# Fitting a nanobody to an acidic helical surface

The target is a DNA polymerase beta domain-containing protein from Bacteroidota.

Target sequence: MDLMAILKERYSDFVELCRTHKVDKIYAFGSSVTNHFNPQKSDIDLVVKVDIDDPVDRGEALLSLWDNLEELFKRKVDLLTEDSIRNPYLKANINRTKKLIYDGEGEKVFV

Starting nanobody: QVQLVESGGGLAKPGGSLRLSCVATGTRLFGSKLGWYRQAPGKDRELVAEINVIGKAIYADSVKGRFTISRDDAKNAVYLQMSDLKSEDTAVYYCNIEKTIMIGGERVKVDYWGQGTRVTVSS

Computed backbone of the complex, before any changes:
Amino acid sequence: MDLMAILKERYSDFVELCRTHKVDKIYAFGSSVTNHFNPQKSDIDLVVKVDIDDPVDRGEALLSLWDNLEELFKRKVDLLTEDSIRNPYLKANINRTKKLIYDGEGEKVFV
Amino acid sequence: QVQLVESGGGLAKPGGSLRLSCVATGTRLFGSKLGWYRQAPGKDRELVAEINVIGKAIYADSVKGRFTISRDDAKNAVYLQMSDLKSEDTAVYYCNIEKTIMIGGERVKVDYWGQGTRVTVSS
Repeated sequence: MDLMAILKERYSDFVELCRTHKVDKIYAFGSSVTNHFNPQKSDIDLVVKVDIDDPVDRGEALLSLWDNLEELFKRKVDLLTEDSIRNPYLKANINRTKKLIYDGEGEKVFV
Repeated sequence: QVQLVESGGGLAKPGGSLRLSCVATGTRLFGSKLGWYRQAPGKDRELVAEINVIGKAIYADSVKGRFTISRDDAKNAVYLQMSDLKSEDTAVYYCNIEKTIMIGGERVKVDYWGQGTRVTVSS
């Protein structure tokens, strides 16, 4: 089952998870957004921004989100923030290929 | 320092009701899996109810339809509404928080426990 199919099937749980963790935006990138996605082998690669100012609270929310996204998707998730991406070539590739899948404004999922 | 304080236990009659509360300090409940466990004399501690981060709950078969777990992250509290109490519900009830922390670059789950509140159901 690919990422878009999971998002459609688990729509309400995904929205509630994002809302409770104050997610501003989630983008998918890498094999998650290409024709090369293998439902049995591919990790899901995500970049997230959460609207939490306190760094301790933000860190706890990101860890919780990471665990619960893996439970929701039933596979490994690589969860990154823009601040965690130090490799400039990786950052440029992510920015070029990423696809918005959740916007906290309006609580919209893009499938 | 994380502290969990349970309250609301006491003596009840069969068919009665009690509401247990657990308030956390030193950590936020937000983002954590929360639970109530109980231990009767001479028995192992057992799961009573568990509620995940989005409010979905799991119950032991022995309490389904009689007990309800809920969370209030704004008040930093988890509750157990106990209805239709039976003598076999007599136990010390413990609040639990399961948190994920980062140790050495790996996610590790850590449990915090309260000291318990006693529930006695007798005719």

All structures here are computed, so every effect on binding is a prediction rather than a measurement. Residues are numbered sequentially along each chain, not by an antibody scheme.

The nanobody sets its three binding loops against helices rich in acidic residues. In CDR1, Arg28 forms a salt bridge with the target's Asp57, Phe30 rests on Thr20, His21 and Ala61, and the Gly31 backbone hydrogen bonds to Ser64. In CDR2, Val53 meets the target's His21 and Asn68, Ile54 lies against Asp13, Glu16 and Leu17, and Lys56 pairs with Asp13.

In CDR3, Lys99 pairs with the target's Glu60, and Met102 covers Leu63. The target's Asp67 takes a hydrogen bond from Thr100 and salt bridges from Arg107 and Lys109. Arg107 also reaches the target's Leu63, Trp66 and Glu70. This design is the first template, the running best from which each mutant is made.

## 1. V53Y and K99N

With V53Y in CDR2 and K99N in CDR3, predicted binding is far weaker. The mutant cannot be placed reliably, so its contacts are unknown. Tyrosine may be too large for valine's place by the target's His21 and Asn68, and asparagine lacks the charge that paired with Glu60. Either could be responsible.

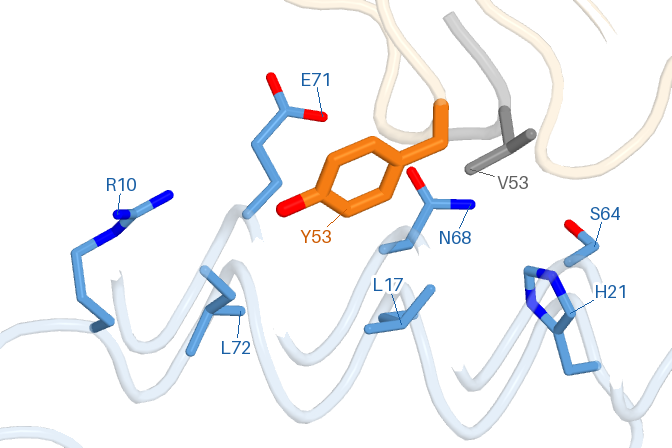
V53Y, with the old side chain in gray, the new one in orange, and target residues including His21 and Asn68 in blue. In every panel, a dashed line is a polar contact in that particular model; only those that persist from model to model count as bonds in the text.

## 2. G31Y and T100A

The modelled interface improves with G31Y in CDR1 and T100A in CDR3, and both enter the template. Where glycine offered only a backbone hydrogen bond, Tyr31 lies against the target's His21, Glu60, Ala61 and Ser64. Ala100 gives up the hydrogen bond to the target's Asp67 but touches both it and Leu63. The binder's Lys33 also gains a salt bridge to Glu71. Burying an aromatic ring plausibly helps, though the two effects cannot be separated.

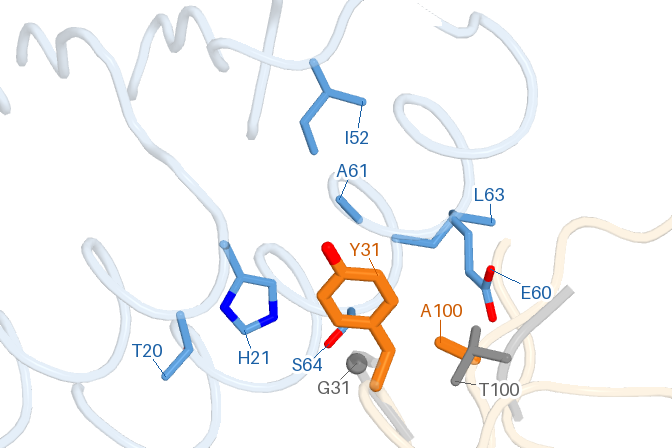
G31Y and T100A among target residues including His21, Glu60, Ala61, Leu63 and Ser64.

## 3. F30Y and R107Y

F30Y and R107Y together are predicted to weaken binding. Phe30 now only grazes the target's Thr20, and tyrosine adds a hydrogen bond to that residue's backbone. In CDR3, Tyr107 stays against the target's Trp66 and hydrogen bonds to Asp67, but arginine's salt bridges to Asp67 and Glu70 are gone. The lost charge probably outweighs the new hydrogen bonds.

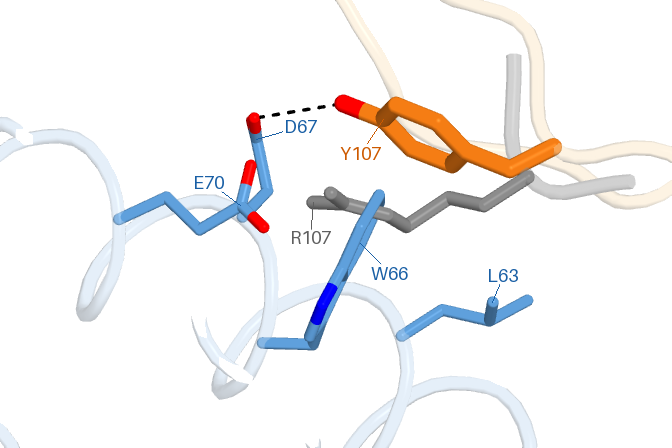
R107Y beside the target's Leu63, Trp66, Asp67 and Glu70.

## 4. K56W and A100Y

The mutant carrying K56W and A100Y is less likely to bind, by the model. Trp56 leans on the target's Arg10 instead of pairing with Asp13. Tyr100 hydrogen bonds to the target's Asp67 but leaves Leu63, and the binder's Lys109 loses its bridge to Asp67. The added rings seem a poor exchange for charge pairing.

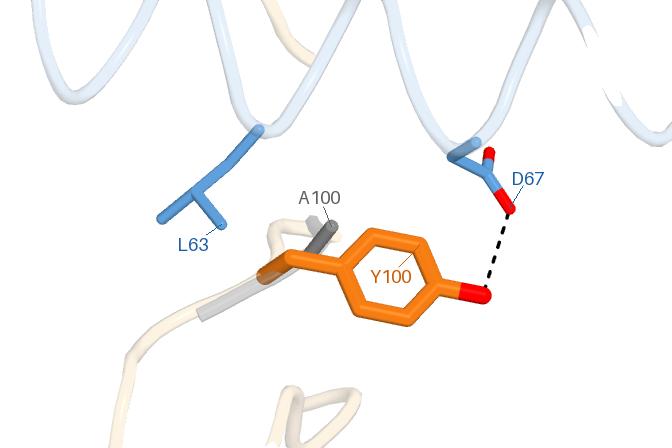
A100Y next to the target's Leu63 and Asp67.

## 5. F30L and K33R

Two CDR1 substitutions, F30L and K33R, leave predicted binding about the same, and the template stays. Position 30 remains marginal, brushing the target's Glu60 instead of Thr20. Arg33 keeps lysine's salt bridge to the target's Glu71, suggesting that either positive side chain serves.

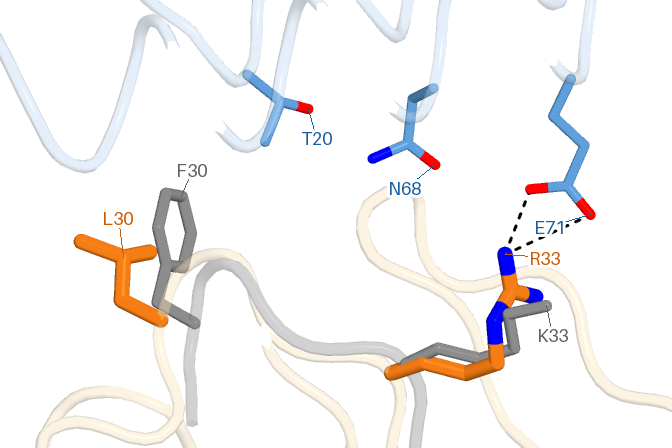
K33R and F30L with the target's Thr20, Asn68 and Glu71.

## 6. Y31G and A100V

Under Y31G and A100V, the modelled interface deteriorates. Gly31 returns to its backbone hydrogen bond with the target's Ser64. The binder's Phe30 takes over contact with His21 and Ala61, while its Lys33 loses Glu71. Val100 touches the same target residues as alanine, so the missing tyrosine is the likelier cause, with Phe30 apparently unable to compensate.

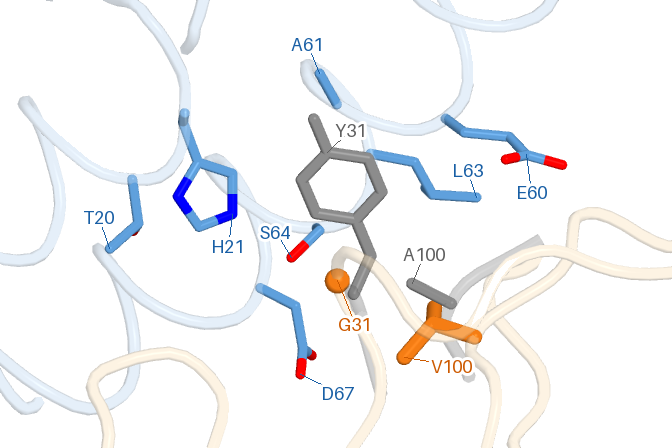
Y31G and A100V near the target's His21, Ala61, Leu63, Ser64 and Asp67.

## 7. I103R and R107K

I103R and R107K, both in CDR3, are predicted to strengthen binding, and this mutant becomes the template. Lys107 keeps the salt bridges to the target's Asp67 and Glu70 and lies along Trp66 and Asp67, although it and Ala100 lose touch with Leu63. Position 103 has no lasting contact before or after. The contacts do not explain the gain; extra positive charge near an acidic surface is one possibility.

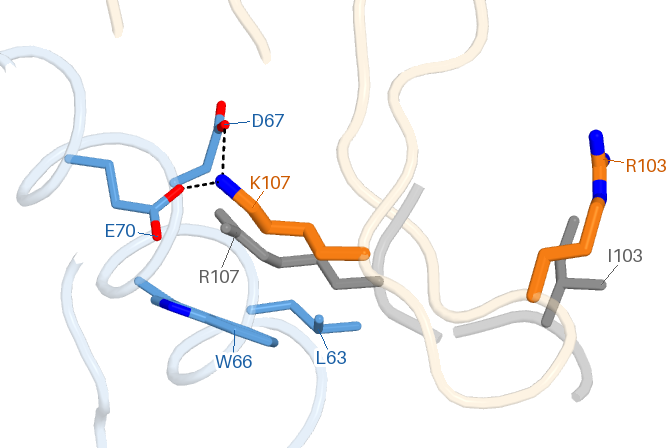
R107K and I103R with the target's Leu63, Trp66, Asp67 and Glu70.

## 8. K56R and I101V

Combining K56R with I101V makes little difference to predicted binding, and neither is kept. Arg56 pairs with the target's Asp13 as lysine did, and Val101, like isoleucine, only skims Leu63. The binder's Ala100 regains contact with Leu63 to no evident benefit. Both substitutions preserve the local chemistry.

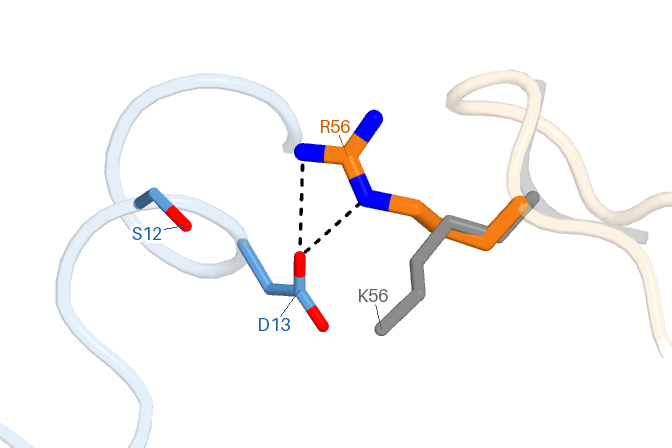
K56R beside the target's Ser12 and Asp13.

## 9. Y31D and V53L

Y31D with V53L is predicted to diminish binding sharply. No dependable arrangement of the complex emerges, leaving only the old contacts as clues. Aspartate removes the ring and would put a negative charge near the target's Glu60. Leucine may crowd the spot where Val53 lightly touches the target's Leu17, Thr20, His21, Ser64 and Asn68. Mutant 1 also enlarged position 53, but neither mutant isolates that change.

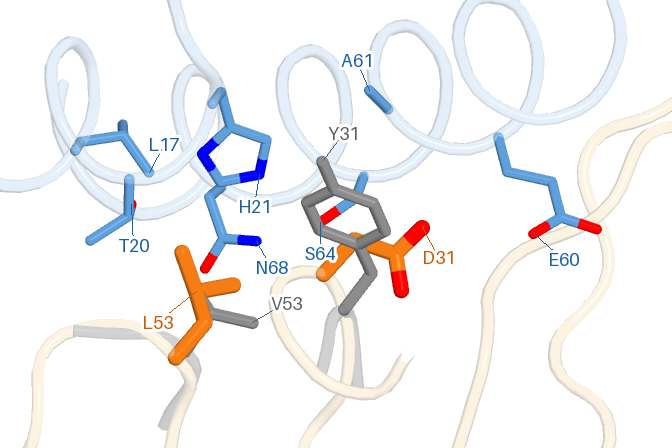
Y31D and V53L among target residues including Leu17, His21, Glu60, Ser64 and Asn68.

## 10. K33Y and K107Y

With K33Y and K107Y, the nanobody is much less likely to bind, by the model. Tyr33 trades the salt bridge with the target's Glu71 for packing and a hydrogen bond at Asn68. Tyr107 retains only the target's Trp66, giving up Asp67 and Glu70, and the binder's Lys109 loses a bridge it had formed to Glu71. As in mutant 3, neutral rings appear ill suited to this acidic cluster.

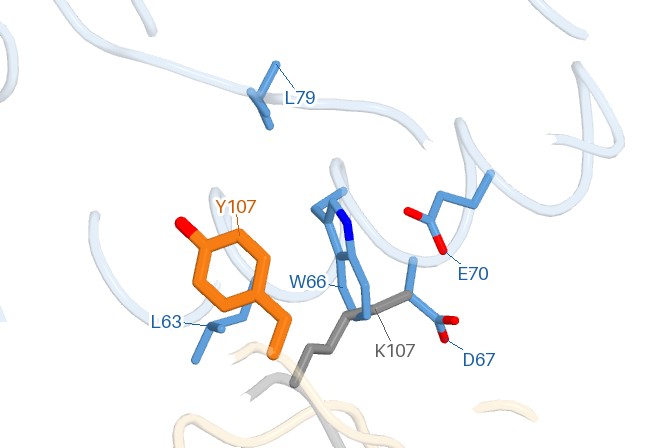
K107Y near the target's Leu63, Trp66, Asp67 and Glu70.

## 11. I101V and K109R

Predicted binding holds steady with I101V and K109R, so the template is unchanged. Arg109 bridges the target's Asp67 and Glu71 just as lysine does. Val101 remains at the fringe of the target's Leu63, which Ala100 touches again. At 109, charge seems to matter more than the shape of the group carrying it.

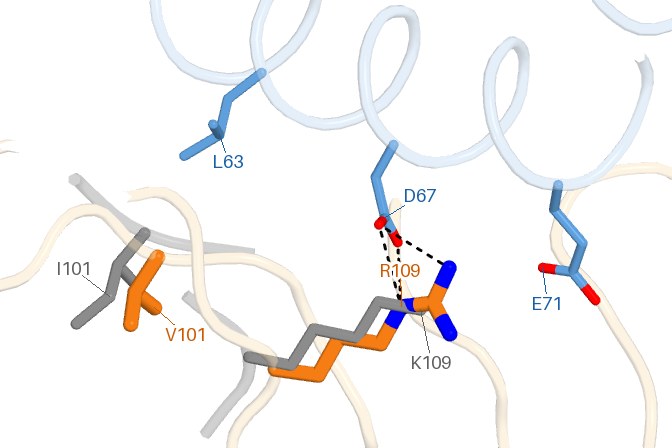
K109R and I101V with the target's Leu63, Asp67 and Glu71.

## 12. Y31G and A100T

Y31G and A100T restore two starting residues, and predicted binding is weaker. Thr100 recovers its hydrogen bond to the target's Asp67, but Gly31 hardly reaches Ser64 and Asn68. The binder's Phe30 again settles on His21 and Ala61, and its Lys109 loses Glu71. The pair introduced in mutant 2 thus keeps its value alongside the altered CDR3.

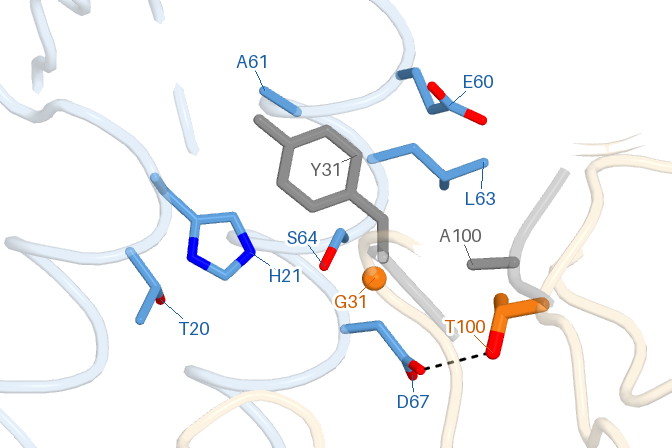
Y31G and A100T amid the target's His21, Glu60, Ala61, Ser64 and Asp67.

## 13. I54N and M102F

After I54N in CDR2 and M102F in CDR3, the modelled interface deteriorates badly. Asn54 keeps contact with the target's Glu16 and hydrogen bonds to Thr20, but no longer covers Asp13 or Leu17. Phe102 sits on the target's Trp66 instead of Leu63, and the binder's Lys109 loses Glu71. Both target leucines lose a nonpolar partner, and either loss could be costly.

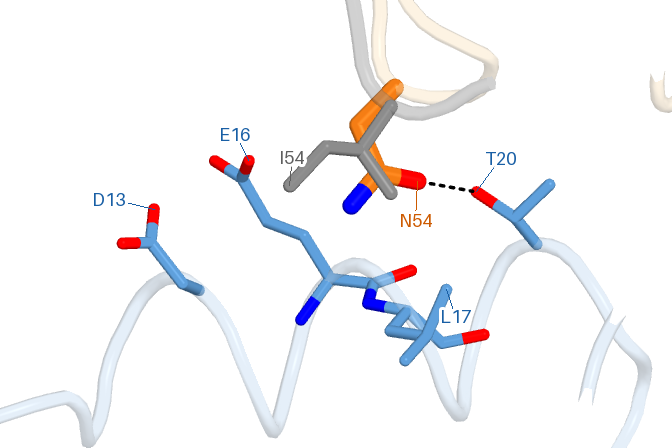
I54N beside the target's Asp13, Glu16, Leu17 and Thr20.

## 14. R28K and Y31M

The CDR1 pair R28K and Y31M is predicted to weaken binding. In the template, Arg28 bridges both Asp57 and Glu60 of the target, whereas the shorter lysine holds only Asp57. Met31 preserves packing with the target's His21, Ala61 and Ser64 but also lets go of Glu60. This shared retreat from Glu60 may explain the result.

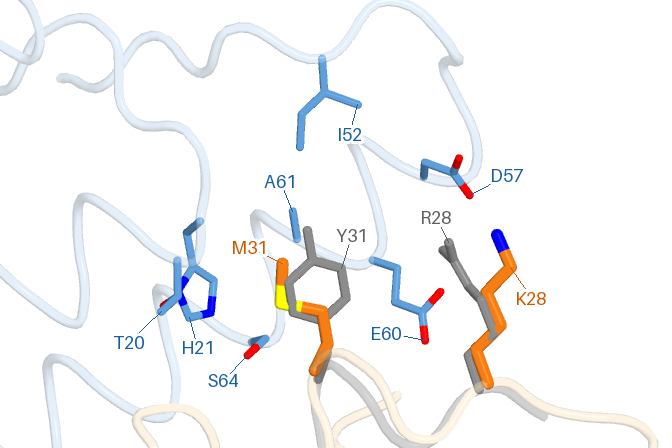
Y31M and R28K with target residues including His21, Asp57, Glu60 and Ala61.

## 15. S32G and I101V

S32G in CDR1 and I101V in CDR3 have no clear effect on predicted binding and are not carried forward. Neither serine nor glycine at 32 engages the target consistently. Val101 again just brushes the target's Leu63 while Ala100 regains it. Little at the interface seems to depend on either substitution.

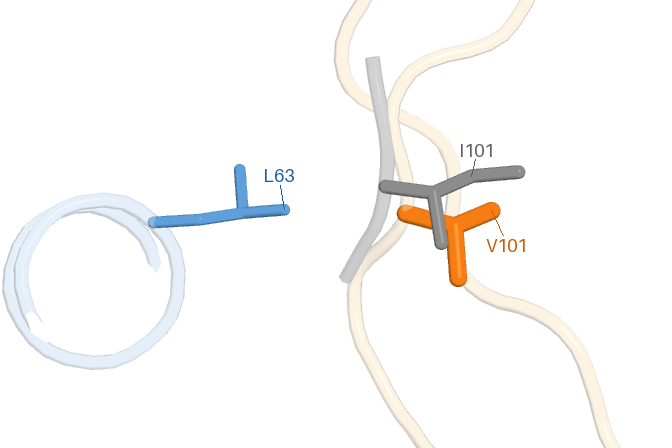
I101V next to the target's Leu63.

## 16. E98M and I101V

The modelled interface is about as good with E98M and I101V as without them, so the template stands. Glu98 in CDR3 sits near the target's Glu71, a potential repulsion, and methionine removes that charge without making a stable contact. Val101 stays peripheral to the target's Leu63. The repulsion may be mild, or its relief offset by something the contacts do not show.

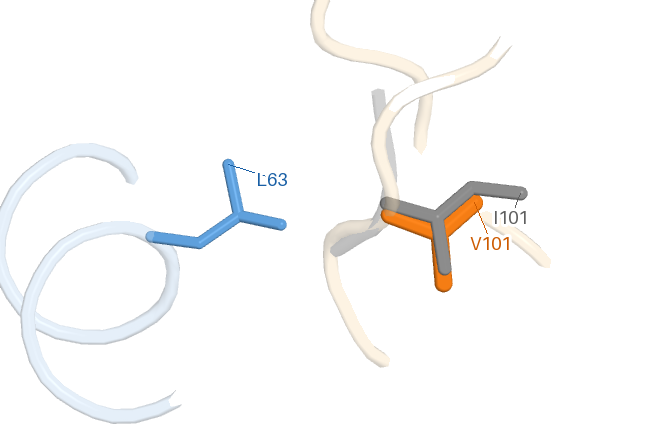
The I101V substitution and Leu63 of the target.

## 17. Y31T and K33H

Y31T and K33H are predicted to diminish binding. Thr31 touches the target's Glu60, Ala61 and Ser64, with a backbone hydrogen bond to Ser64, but misses His21. His33, probably mostly neutral, loses the bridge to the target's Glu71. Elsewhere in the binder, Phe30 gains contact with Ala61 and Arg28 loses Glu60. Reduced packing and lost charge pairs could both contribute.

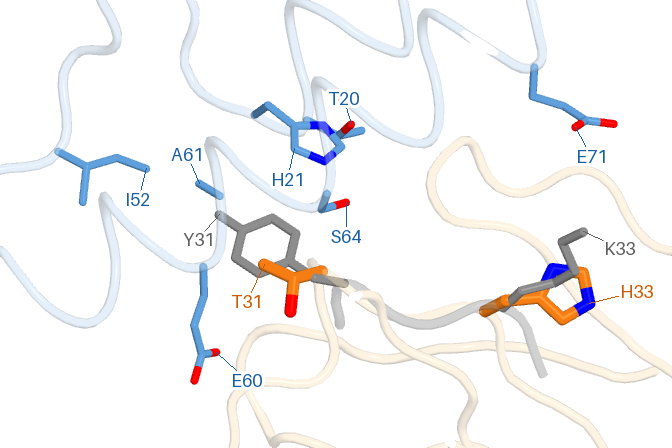
Y31T and K33H among the target's His21, Glu60, Ala61, Ser64 and Glu71.

## The resulting design

The best design is mutant 7, carrying G31Y, T100A, I103R and R107K. Its predicted binding is far stronger than that of the starting nanobody, though confidence in the modelled interface is only moderate.

Final sequence: QVQLVESGGGLAKPGGSLRLSCVATGTRLFYSKLGWYRQAPGKDRELVAEINVIGKAIYADSVKGRFTISRDDAKNAVYLQMSDLKSEDTAVYYCNIEKAIMRGGEKVKVDYWGQGTRVTVSS

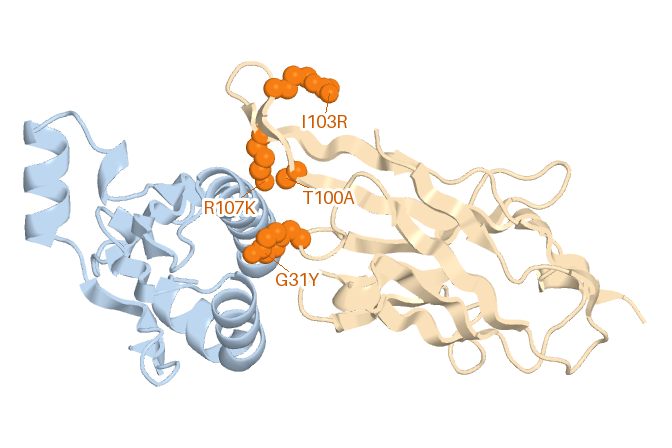
The whole final complex, with the target in pale blue, the nanobody in pale orange and the substituted side chains as orange spheres.

## What this target wants from a binder

The predictions favor positive side chains facing the target's acids: binder position 28 at Asp57 and Glu60, 33 at Glu71, 56 at Asp13, 99 at Glu60, and 107 and 109 across Asp67, Glu70 and Glu71. Lysine and arginine look interchangeable at 33, 56 and 109, while the best design has arginine at 28 and lysine at 107.

Among these charges, the predictions favor tyrosine at 31, spanning the target's His21, Glu60, Ala61 and Ser64, together with a small alanine at 100. They also favor keeping Val53 compact and the nonpolar Ile54 and Met102 on the target's Leu17 and Leu63. Binder positions 30, 32, 98 and 101 each tolerate at least one replacement.

Because substitutions came in pairs, these single-position preferences are inferences. On that evidence, avoid trading salt bridges for aromatic rings, shrinking position 31 or making it acidic, and uncovering the target's leucines, even when a new hydrogen bond comes in return.